# Shaping a nanobody against ribosomal protein uS8c

The target is small ribosomal subunit protein uS8c from Palmophyllaceae: MITDPIADILTRIRNSIARKHPFVILPLTKYAKIFAKILLDEGYILTVDEQFNENKKILILFLKYKYENKQKVSIFTSLKRISRPGLRVYINHKNIPYVLGGMGIAIISTSQGIFSDRKARQLNLGGELLCTIW

The starting binder is a nanobody (VHH) of 122 residues: QVQLVESGGGLVQPGGSLRLSCAASGFTISDAPMGWYRQAPGKQRELVARFISGYPSFYADSVKGRFTISGDNAKNTVYLQMNSLKPEDTAVYYCNAIVVLDSDYEGPDYYWGQGTQVTVSS

In silico complex, binder last:
């Protein structure tokens, strides 16, 4: 049983990055699908392959890398869990952070769904600050 | 150059067994999701089984319990063991790999073998 599904997703991504693996495998869950969609739309991953979503399937995230001085480096610099069970962090729409001056993202759970900081501002929705990514 | 070569197809009676092989070159099977797809006449190609090294294999409901996918990293080969074959399993079976050869912005590419015919009839 996964006690913090969001932390689990971030950990799996970090572990794959540490290995410089071409992809990461996530269980096909509501959180994983939403996270993958946000990461794809924000340009952090190459693509998502949703394998058999009706039968306990998996989600395959194909990771982005770049080359700096002939060295393979992840597009991700930081994946930080903010709000967690036992210590929730809530923000109103006026206090949604700009991660790395707007170059990164925050992911926020609102009354209307889970969105990026950009989308949450558009909707004037605050909520639980789940994580930051840059 | 990525290449997938299937073998092991043929004609078999209902209830019989076949073992399909997919020999891969140009990449390491442990670095790519591998799969077997099939396409019956007049139907779209469908995923039958997925092999990802170090992860539990996946099976379509129609073949669960009858088919087993496995990999041999030393031979760089993926197998599909097909038992208790039924007429509805008749199709061309294709090996597939999702390979990232260029990690910058070109994304994964889907590679396919030529296919091997499996015919189940009395």
């Amino acid at each position: 049983m996964i006690t913090d599904p969001i932390a689990d997703i971030l950990t799996r991504i970090r572990n794959s990055i540490a290995r410089k693996h071409p992809f990461v495998i996530l269980p096909l869950t509501k959180y994983a699908k939403i996270f993958a969609k946000i990461l794809l739309d924000e340009g952090y991953i190459l693509t998502v392959d949703e394998q058999f979503n009706e039968n306990k399937k998996i989600l395959i995230l194909f990771l982005k890398y770049k080359y700096e001085n002939k060295q393979k480096v992840s597009i991700f610099t930081s994946l930080k869990r903010i709000s967690r069970p036992g210590l929730r962090v809530y923000i109103n729409h006026k206090n949604i952070p700009y991660v790395l001056g707007g170059m990164g993202i925050a992911i926020i759970s609102t009354s209307q769904g889970i969105f990026s900081d950009r989308k949450a501002r558009q909707l004037n929705l605050g909520g639980e600050l789940l994580c930051t990514i840059w | 150059q990525v290449q997938l070569v299937e073998s092991g197809g043929g004609l078999v009676q209902p209830g019989g067994s076949l073992r399909l092989s997919c020999a891969a070159s140009g990449f390491t099977i442990s670095d790519a999701p591998m799969g077997w797809y099939r396409q019956a006449p007049g139907k779209q190609r469908e995923l039958v089984a997925r092999f990802i090294s170090g992860y539990p294999s996946f099976y379509a409901d129609s073949v669960k319990g009858r088919f087993t996918i496995s990999g041999d990293n030393a031979k760089n080969t993926v197998y599909l063991q097909m038992n208790s074959l039924k007429p509805e399993d008749t199709a061309v079976y294709y090996c597939n790999a999702i390979v990232v050869l260029d990690s910058d912005y070109e994304g994964p590419d889907y590679y396919w073998g030529q296919g091997t015919q499996v015919t189940v009839s009395s």

The site lies mostly on the target's strands, where Phe23, Ile25, Leu46, Phe52, Ile60 and Phe62 offer nonpolar surface and Thr47, Asp49, Gln51 and Asn53 offer polar groups. It also takes in Tyr65, Lys66, Tyr67 and Lys72, and the loop residues His21, Pro22, Glu54 and Asn55. Numbering runs sequentially along each chain and follows no antibody scheme.

At the start, binder Pro33 in CDR1 rests on target Phe23, Ile60 and Phe62, while binder Ile52 and Tyr55 in CDR2 cover target Ile25. In CDR3, binder Ile98, Val100 and Pro108 gather around target Phe62.

None of these binders has been made or assayed, so every structure and outcome is a computed prediction. Each round makes one or more swaps in the parent, meaning the best design so far.

## Round 1

Q: Is the Phe58 to Tyr version a better binder than the parent?

A: No, they are predicted to be on par. This CDR2 ring trades packing on target Phe52 for packing on neighbouring Asn53, apparently an even exchange. The parent keeps Phe58.

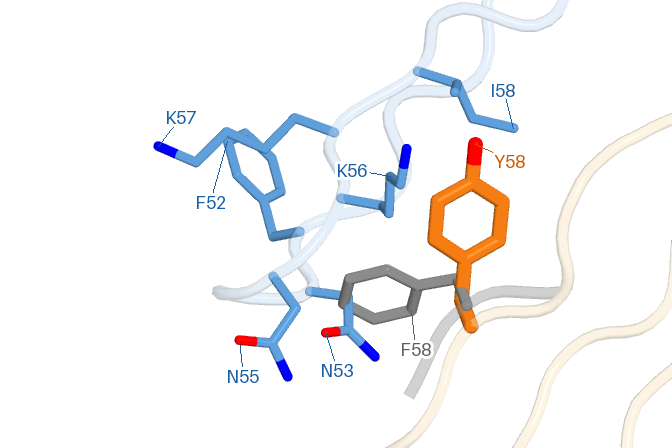
Phe58 to Tyr, with the old side chain gray, the new one orange, and target residues including Phe52 and Asn53 blue. Here and below, any dashes link polar atoms that lie close in one sampled model; the description keeps to bonds found in a majority of the models.

## Round 2

Q: Is the Ile98 to Phe variant predicted to be the better binder?

A: No, it is predicted worse. Ile98 lies against target Phe62, whereas the variant cannot be placed reliably. A rigid ring may fit poorly here, though no contacts confirm that. Ile98 stays.

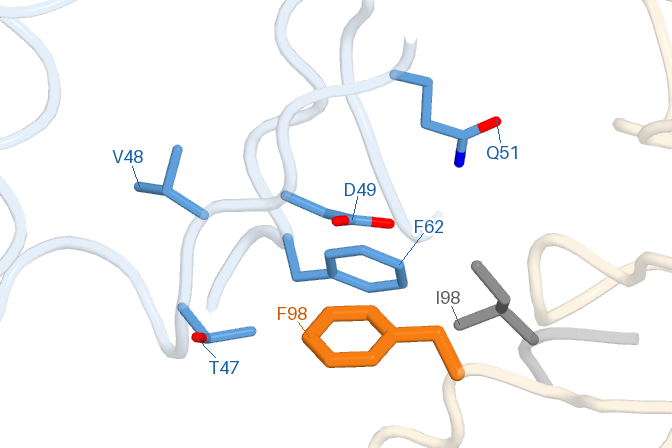
Ile98 to Phe, with target Asp49, Gln51 and Phe62.

## Round 3

Q: Does binding get worse or better with Phe58 to Lys and Ile98 to Leu?

A: Worse, the prediction says. The original residues meet target Phe52 and Phe62 respectively, but the variant has no trustworthy binding arrangement. Either swap could be responsible, and both are dropped.

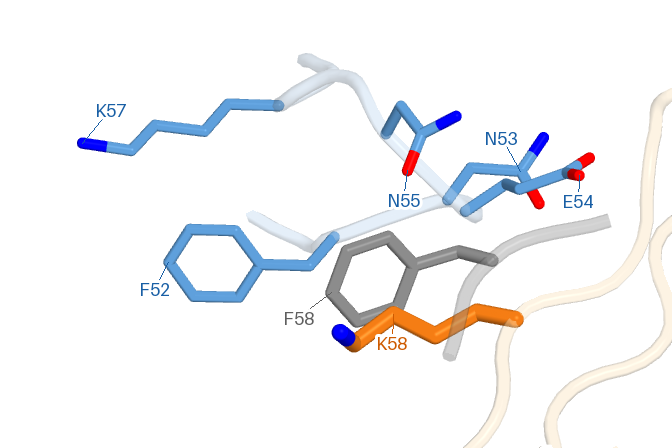
Phe58 to Lys, with target Phe52, Asn53 and Glu54.

## Round 4

Q: Does Ser30 to Thr make a better binder than the parent?

A: No, they are modelled as on par. Either CDR1 residue only grazes target His21, so the added methyl group seems to have little to do. Ser30 stays.

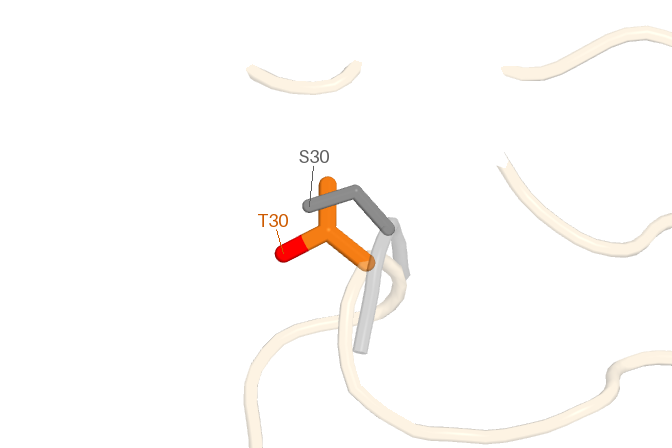
Ser30 to Thr, with no target residue close enough to draw.

## Round 5

Q: Is the variant with Asp31 to Phe and Tyr55 to Ile predicted to bind better?

A: No, it is predicted comparable. In CDR1, Phe31 settles against target His21 and Pro22, which aspartate only brushed, but Ile55 loses the tyrosine's packing on target Ile25. Binder Asp102 also gains a salt bridge to target Lys72. Gains and losses may cancel, and the parent stands.

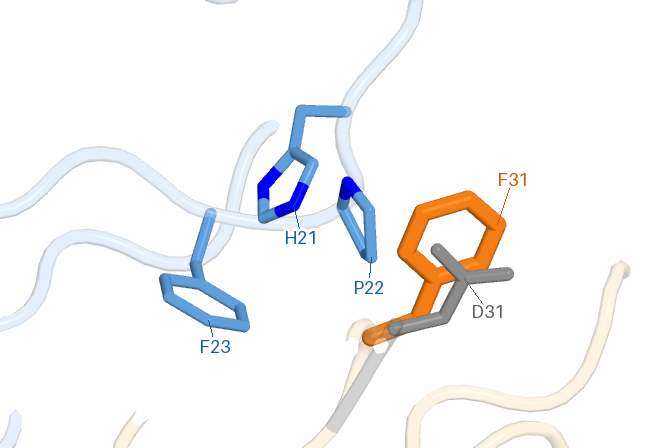
Asp31 to Phe, with target His21, Pro22 and Phe23.

## Round 6

Q: Does binding get worse or better with Ile98 to Arg?

A: Better, according to the prediction. Arginine keeps the packing on target Phe62 and adds a salt bridge to target Asp49, which loses its hydrogen bond to binder Tyr110. Binder Arg50 and Val100 gain packing on target Gln51 and Leu46 respectively.

Arginine probably suits this spot because its hydrocarbon stem can lie against a ring while its positive tip reaches an acid. Arg98 joins the parent.

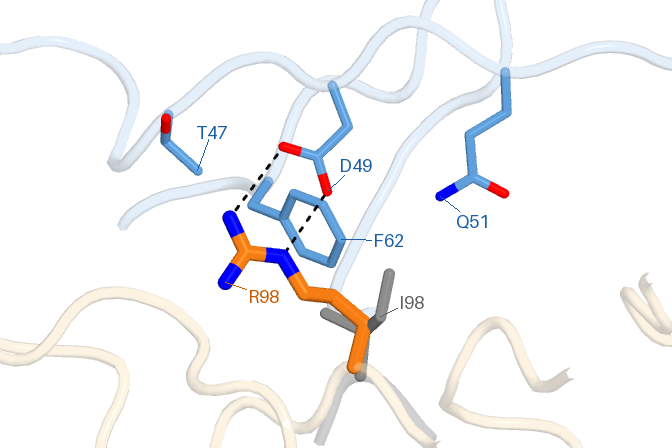
Ile98 to Arg, with target Thr47, Asp49, Gln51 and Phe62.

## Round 7

Q: Is the Tyr110 to Phe version a better binder than the parent?

A: No, it is predicted to be poorer. Tyr110 in CDR3 now touches target Asp49 only lightly, and phenylalanine makes no lasting contact. The hydroxyl appears to matter, although so faint a contact hardly explains why. Tyr110 stays.

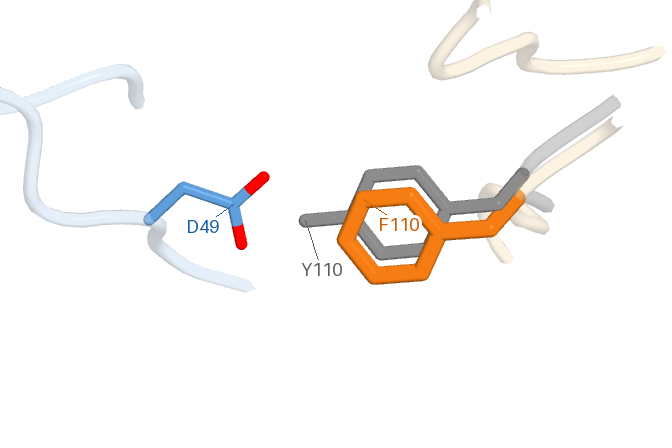
Tyr110 to Phe, with target Asp49.

## Round 8

Q: Is the variant with Ala32 to Thr and Ser57 to Leu predicted to bind better?

A: No, it is predicted far worse. Ala32 in CDR1 skims target Phe23, and Ser57 in CDR2 skims target Asn53 and Glu54. The variant finds no dependable placement. Larger side chains might crowd either spot, but the cause is unresolved, and neither swap is kept.

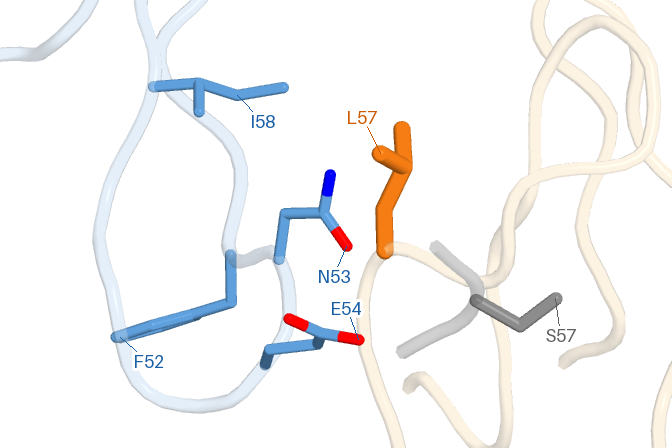
Ser57 to Leu, with the variant laid onto the parent's pose beside target Asn53 and Glu54.

## Round 9

Q: Does binding get worse or better with Arg98 to Ile and Ser103 to Arg?

A: Worse, as modelled. Isoleucine still meets target Phe62 but gives up the salt bridge to Asp49, and binder Tyr110 regains its hydrogen bond there. Position 103 in CDR3 has no stable contact either way. This largely undoes round 6, so losing Arg98 is the likely cause. The parent stands.

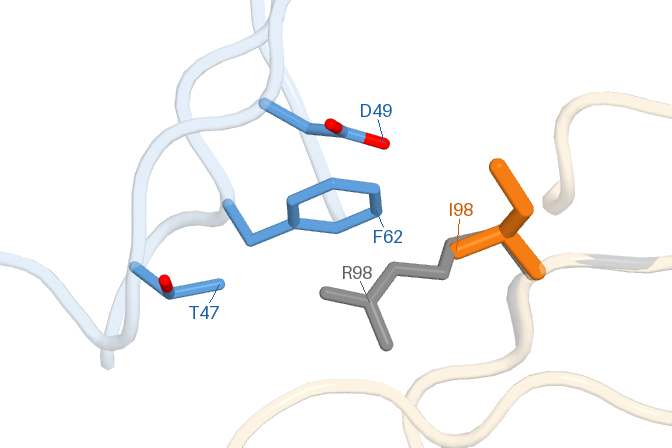
Arg98 to Ile, with target Thr47, Asp49 and Phe62.

## Round 10

Q: Do Asp102 to Glu and Tyr105 to Leu make a better binder than the parent?

A: Yes, this is predicted to be the better binder. Neither of the old CDR3 residues holds the target steadily. Glu102 now makes a backbone hydrogen bond to target Tyr67 and a salt bridge to Lys72, while Leu105 nestles against target Tyr65, Lys66, Tyr67 and Lys72. Binder Val100 leaves target Phe62.

Glutamate's extra reach plausibly helps, and leucine suits a surface of rings and lysine stems. The credit cannot be divided, and both swaps carry forward.

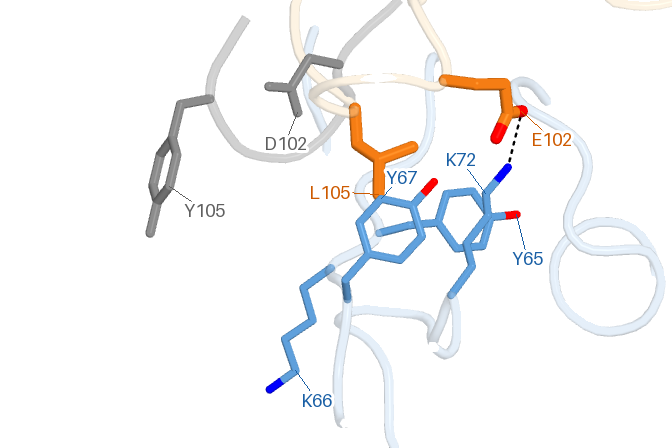
Tyr105 to Leu and Asp102 to Glu, with the old binder laid onto the new pose beside target Tyr65, Lys66, Tyr67 and Lys72.

## Round 11

Q: Is the variant with Ser57 to Asp and Arg98 to Leu predicted to bind better?

A: No, it is predicted far worse. Leu98 presses against target Asp49 and Phe62 but cannot pair with the acid's charge. That probably costs binding, though Asp57 may share the blame despite having, like serine, no steady contact. Both are dropped.

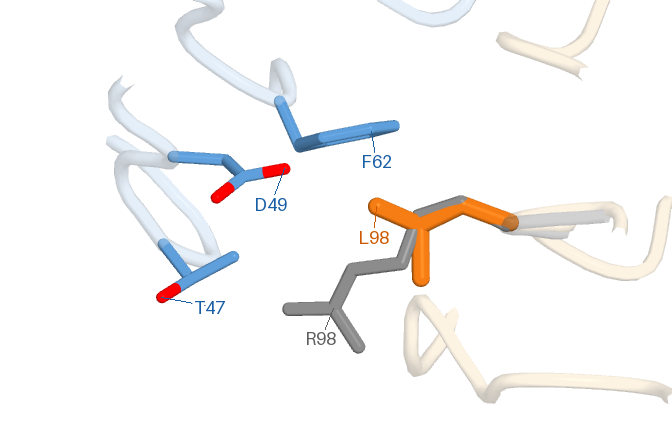
Arg98 to Leu, with target Thr47, Asp49 and Phe62.

## Round 12

Q: Does binding get worse or better with Pro33 to Tyr?

A: Far worse, the prediction says. Proline fits against target Phe23, Ile60 and Phe62, whereas tyrosine lands on target Leu46 and Thr47 as the binder shifts. Packing on target Pro22 and Ile25 is reduced, and binder Glu102 loses its salt bridge. The large ring probably cannot fit where proline sits, so Pro33 stays.

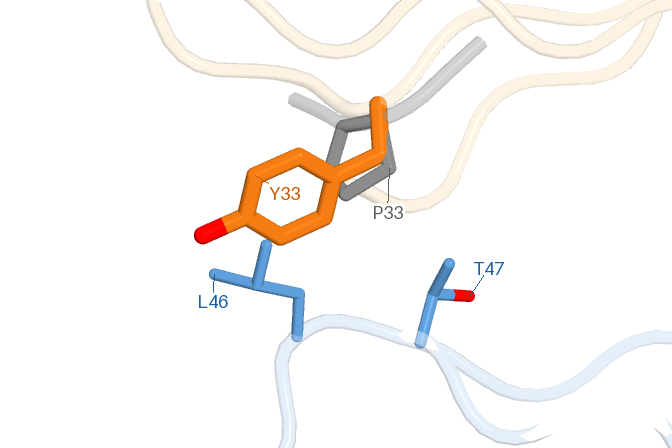
Pro33 to Tyr, with the old binder laid onto the new pose beside target Leu46 and Thr47.

## Round 13

Q: Is the Leu105 to Asp version a better binder than the parent?

A: No, it is computed to be poorer. Aspartate abandons target Tyr65, Lys66, Tyr67 and Lys72 and merely brushes Leu46. Despite its lysines, that patch seems to favor nonpolar packing from this position. Leu105 stays.

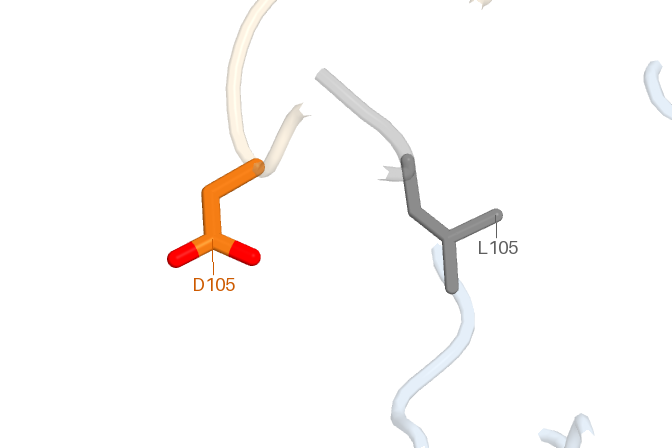
Leu105 to Asp, with the old binder laid onto the new pose and no target residue close enough to draw.

## Round 14

Q: Is the variant with Tyr55 to Glu and Leu105 to Arg predicted to bind better?

A: No, it is predicted worse. Glu55 retains contact with target Ile25 and adds a hydrogen bond to Asn53, but Arg105 keeps only target Tyr67 from leucine's patch. Reduced packing there would agree with round 13, although this pair does not isolate it. Neither swap is kept.

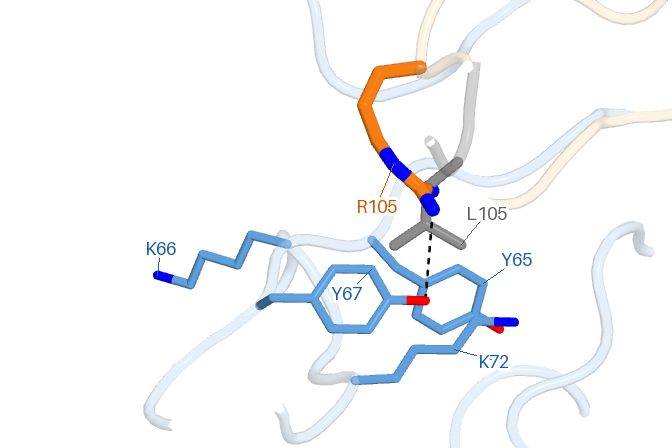
Leu105 to Arg, with target Tyr65, Lys66, Tyr67 and Lys72.

## Round 15

Q: Does binding get worse or better with Asp31 to Asn and Glu102 to Trp?

A: Far worse, as modelled. Position 31 rests on target Pro22 either way. Trp102 leans on target Lys72 but loses the salt bridge and the hydrogen bond to Tyr67, and binder Leu105 slips off target Tyr65 and Lys66. The contacts point toward position 102 without proving it. The parent stands.

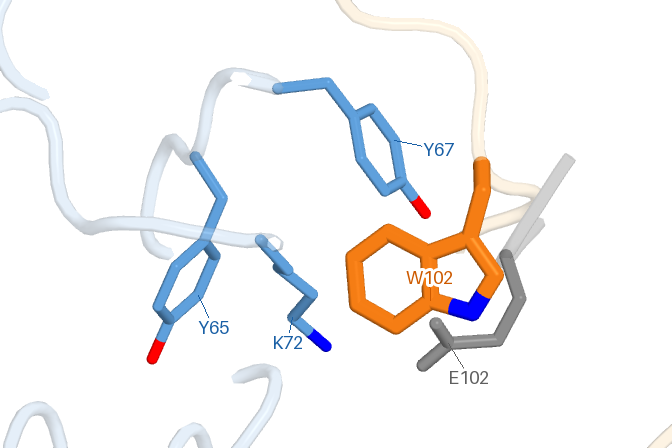
Glu102 to Trp, with target Tyr65, Tyr67 and Lys72.

## Round 16

Q: Do Ser57 to Arg and Glu102 to Arg make a better binder than the parent?

A: No, a poorer binder is predicted. Neither arginine engages the target steadily, so glutamate's links to target Tyr67 and Lys72 vanish. Binder Leu105 loses most of its packing, although binder Ser103 gains contact with target Tyr65. Repulsion between Arg102 and target Lys72 may contribute. Both swaps are dropped.

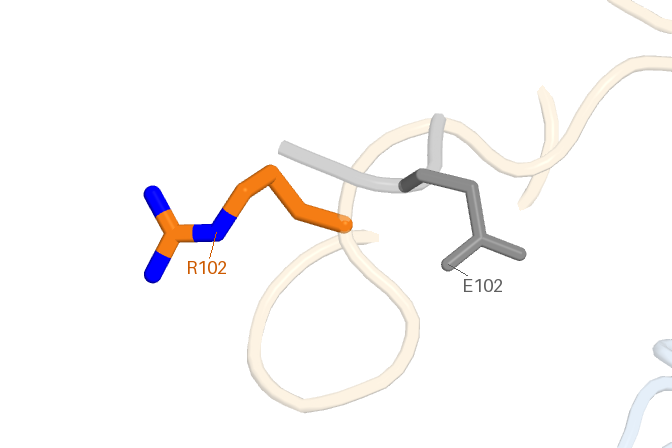
Glu102 to Arg, with the old binder laid onto the new pose and no target residue near enough to show.

## Round 17

Q: Is the variant with Ala32 to Leu and Glu102 to Leu predicted to bind better?

A: No, it is predicted worse. The binder sits differently, and neither leucine finds a lasting partner. Alanine's light touch on target Phe23 goes, as do glutamate's bonds to target Tyr67 and Lys72. Added bulk at 32 or lost charge at 102 could be responsible. The parent stands.

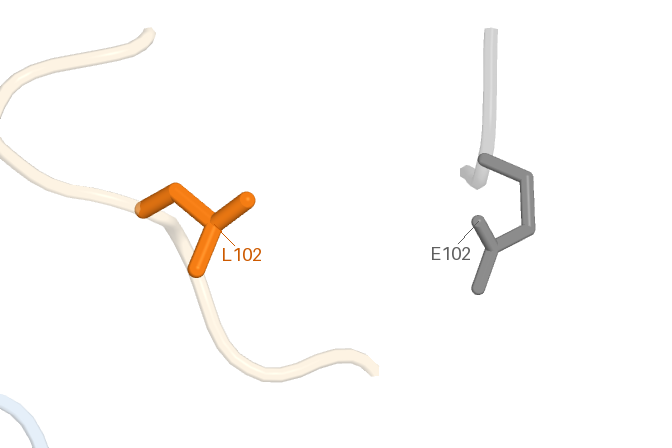
Glu102 to Leu, with the old binder laid onto the new pose and no target residue within drawing range.

## Round 18

Q: Does binding get worse or better with Phe58 to Tyr and Glu106 to Ser?

A: Better, according to the prediction. The ring at 58 moves from target Asn53 to Phe52. In CDR3, Glu106 grazes target Leu46, while serine has no regular contact.

Phe58 to Tyr makes little difference in round 1, where the ring moves the opposite way. The gain could reflect the changed parent, the removal of a charge beside a nonpolar residue, or both. Both swaps are kept.

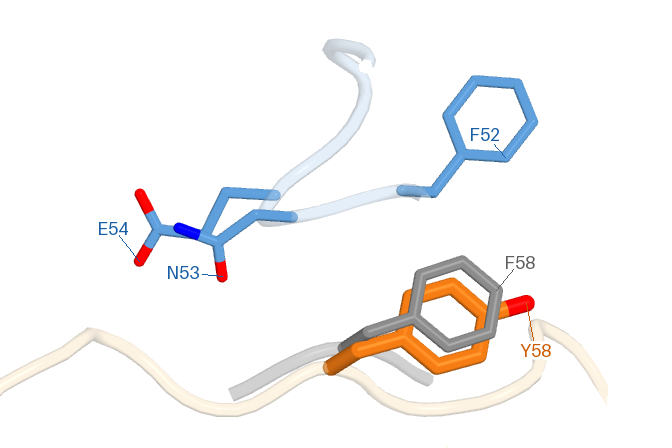
Phe58 to Tyr, with target Phe52, Asn53 and Glu54.

## The final design

The best design overall is the one from round 18: QVQLVESGGGLVQPGGSLRLSCAASGFTISDAPMGWYRQAPGKQRELVARFISGYPSYYADSVKGRFTISGDNAKNTVYLQMNSLKPEDTAVYYCNARVVLESDLSGPDYYWGQGTQVTVSS

It carries Phe58 to Tyr, Ile98 to Arg, Asp102 to Glu, Tyr105 to Leu and Glu106 to Ser. It is predicted to bind far better than the start, and its interface is modelled with confidence.

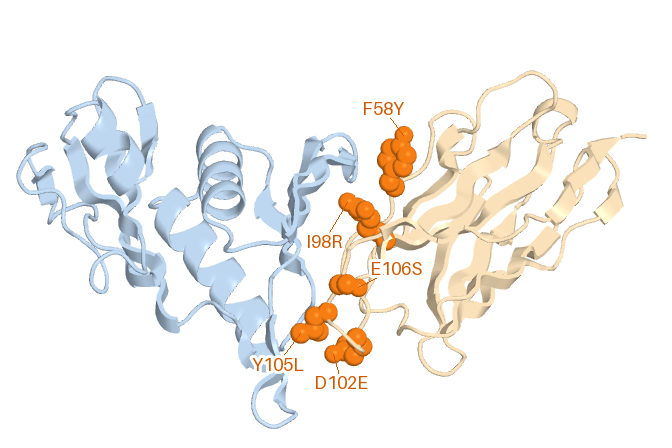
The final complex, with the target pale blue, the binder pale orange, and side chains that differ from the start as orange spheres.

## What this target wants from a binder

The predictions favor nonpolar packing across the target's strands, supported by well-placed charges. The clearest case is arginine at binder position 98, which both covers target Phe62 and pairs with target Asp49. Further along CDR3, they favor glutamate at 102 for target Tyr67 and Lys72, together with leucine at 105 for the patch formed by target Tyr65, Lys66, Tyr67 and Lys72.

Compact Pro33 is favored against target Phe23, Ile60 and Phe62. Binder Ile52, Tyr55 and Pro108 extend the modelled packing, and binder Arg50 hydrogen bonds to target Gln51. Tyrosine is preferred over phenylalanine at binder position 110, while Tyr58 and Ser106 are supported only as a pair.

The predictions argue against tyrosine at binder position 33, phenylalanine at 98 and aspartate at 105. Variants that give up Arg98 or Glu102, put arginine at 105, or enlarge Ala32 or Ser57 also fare worse, though that evidence comes from paired swaps. Overall, a charge seems most useful where it reaches an opposite partner while preserving the packing around it.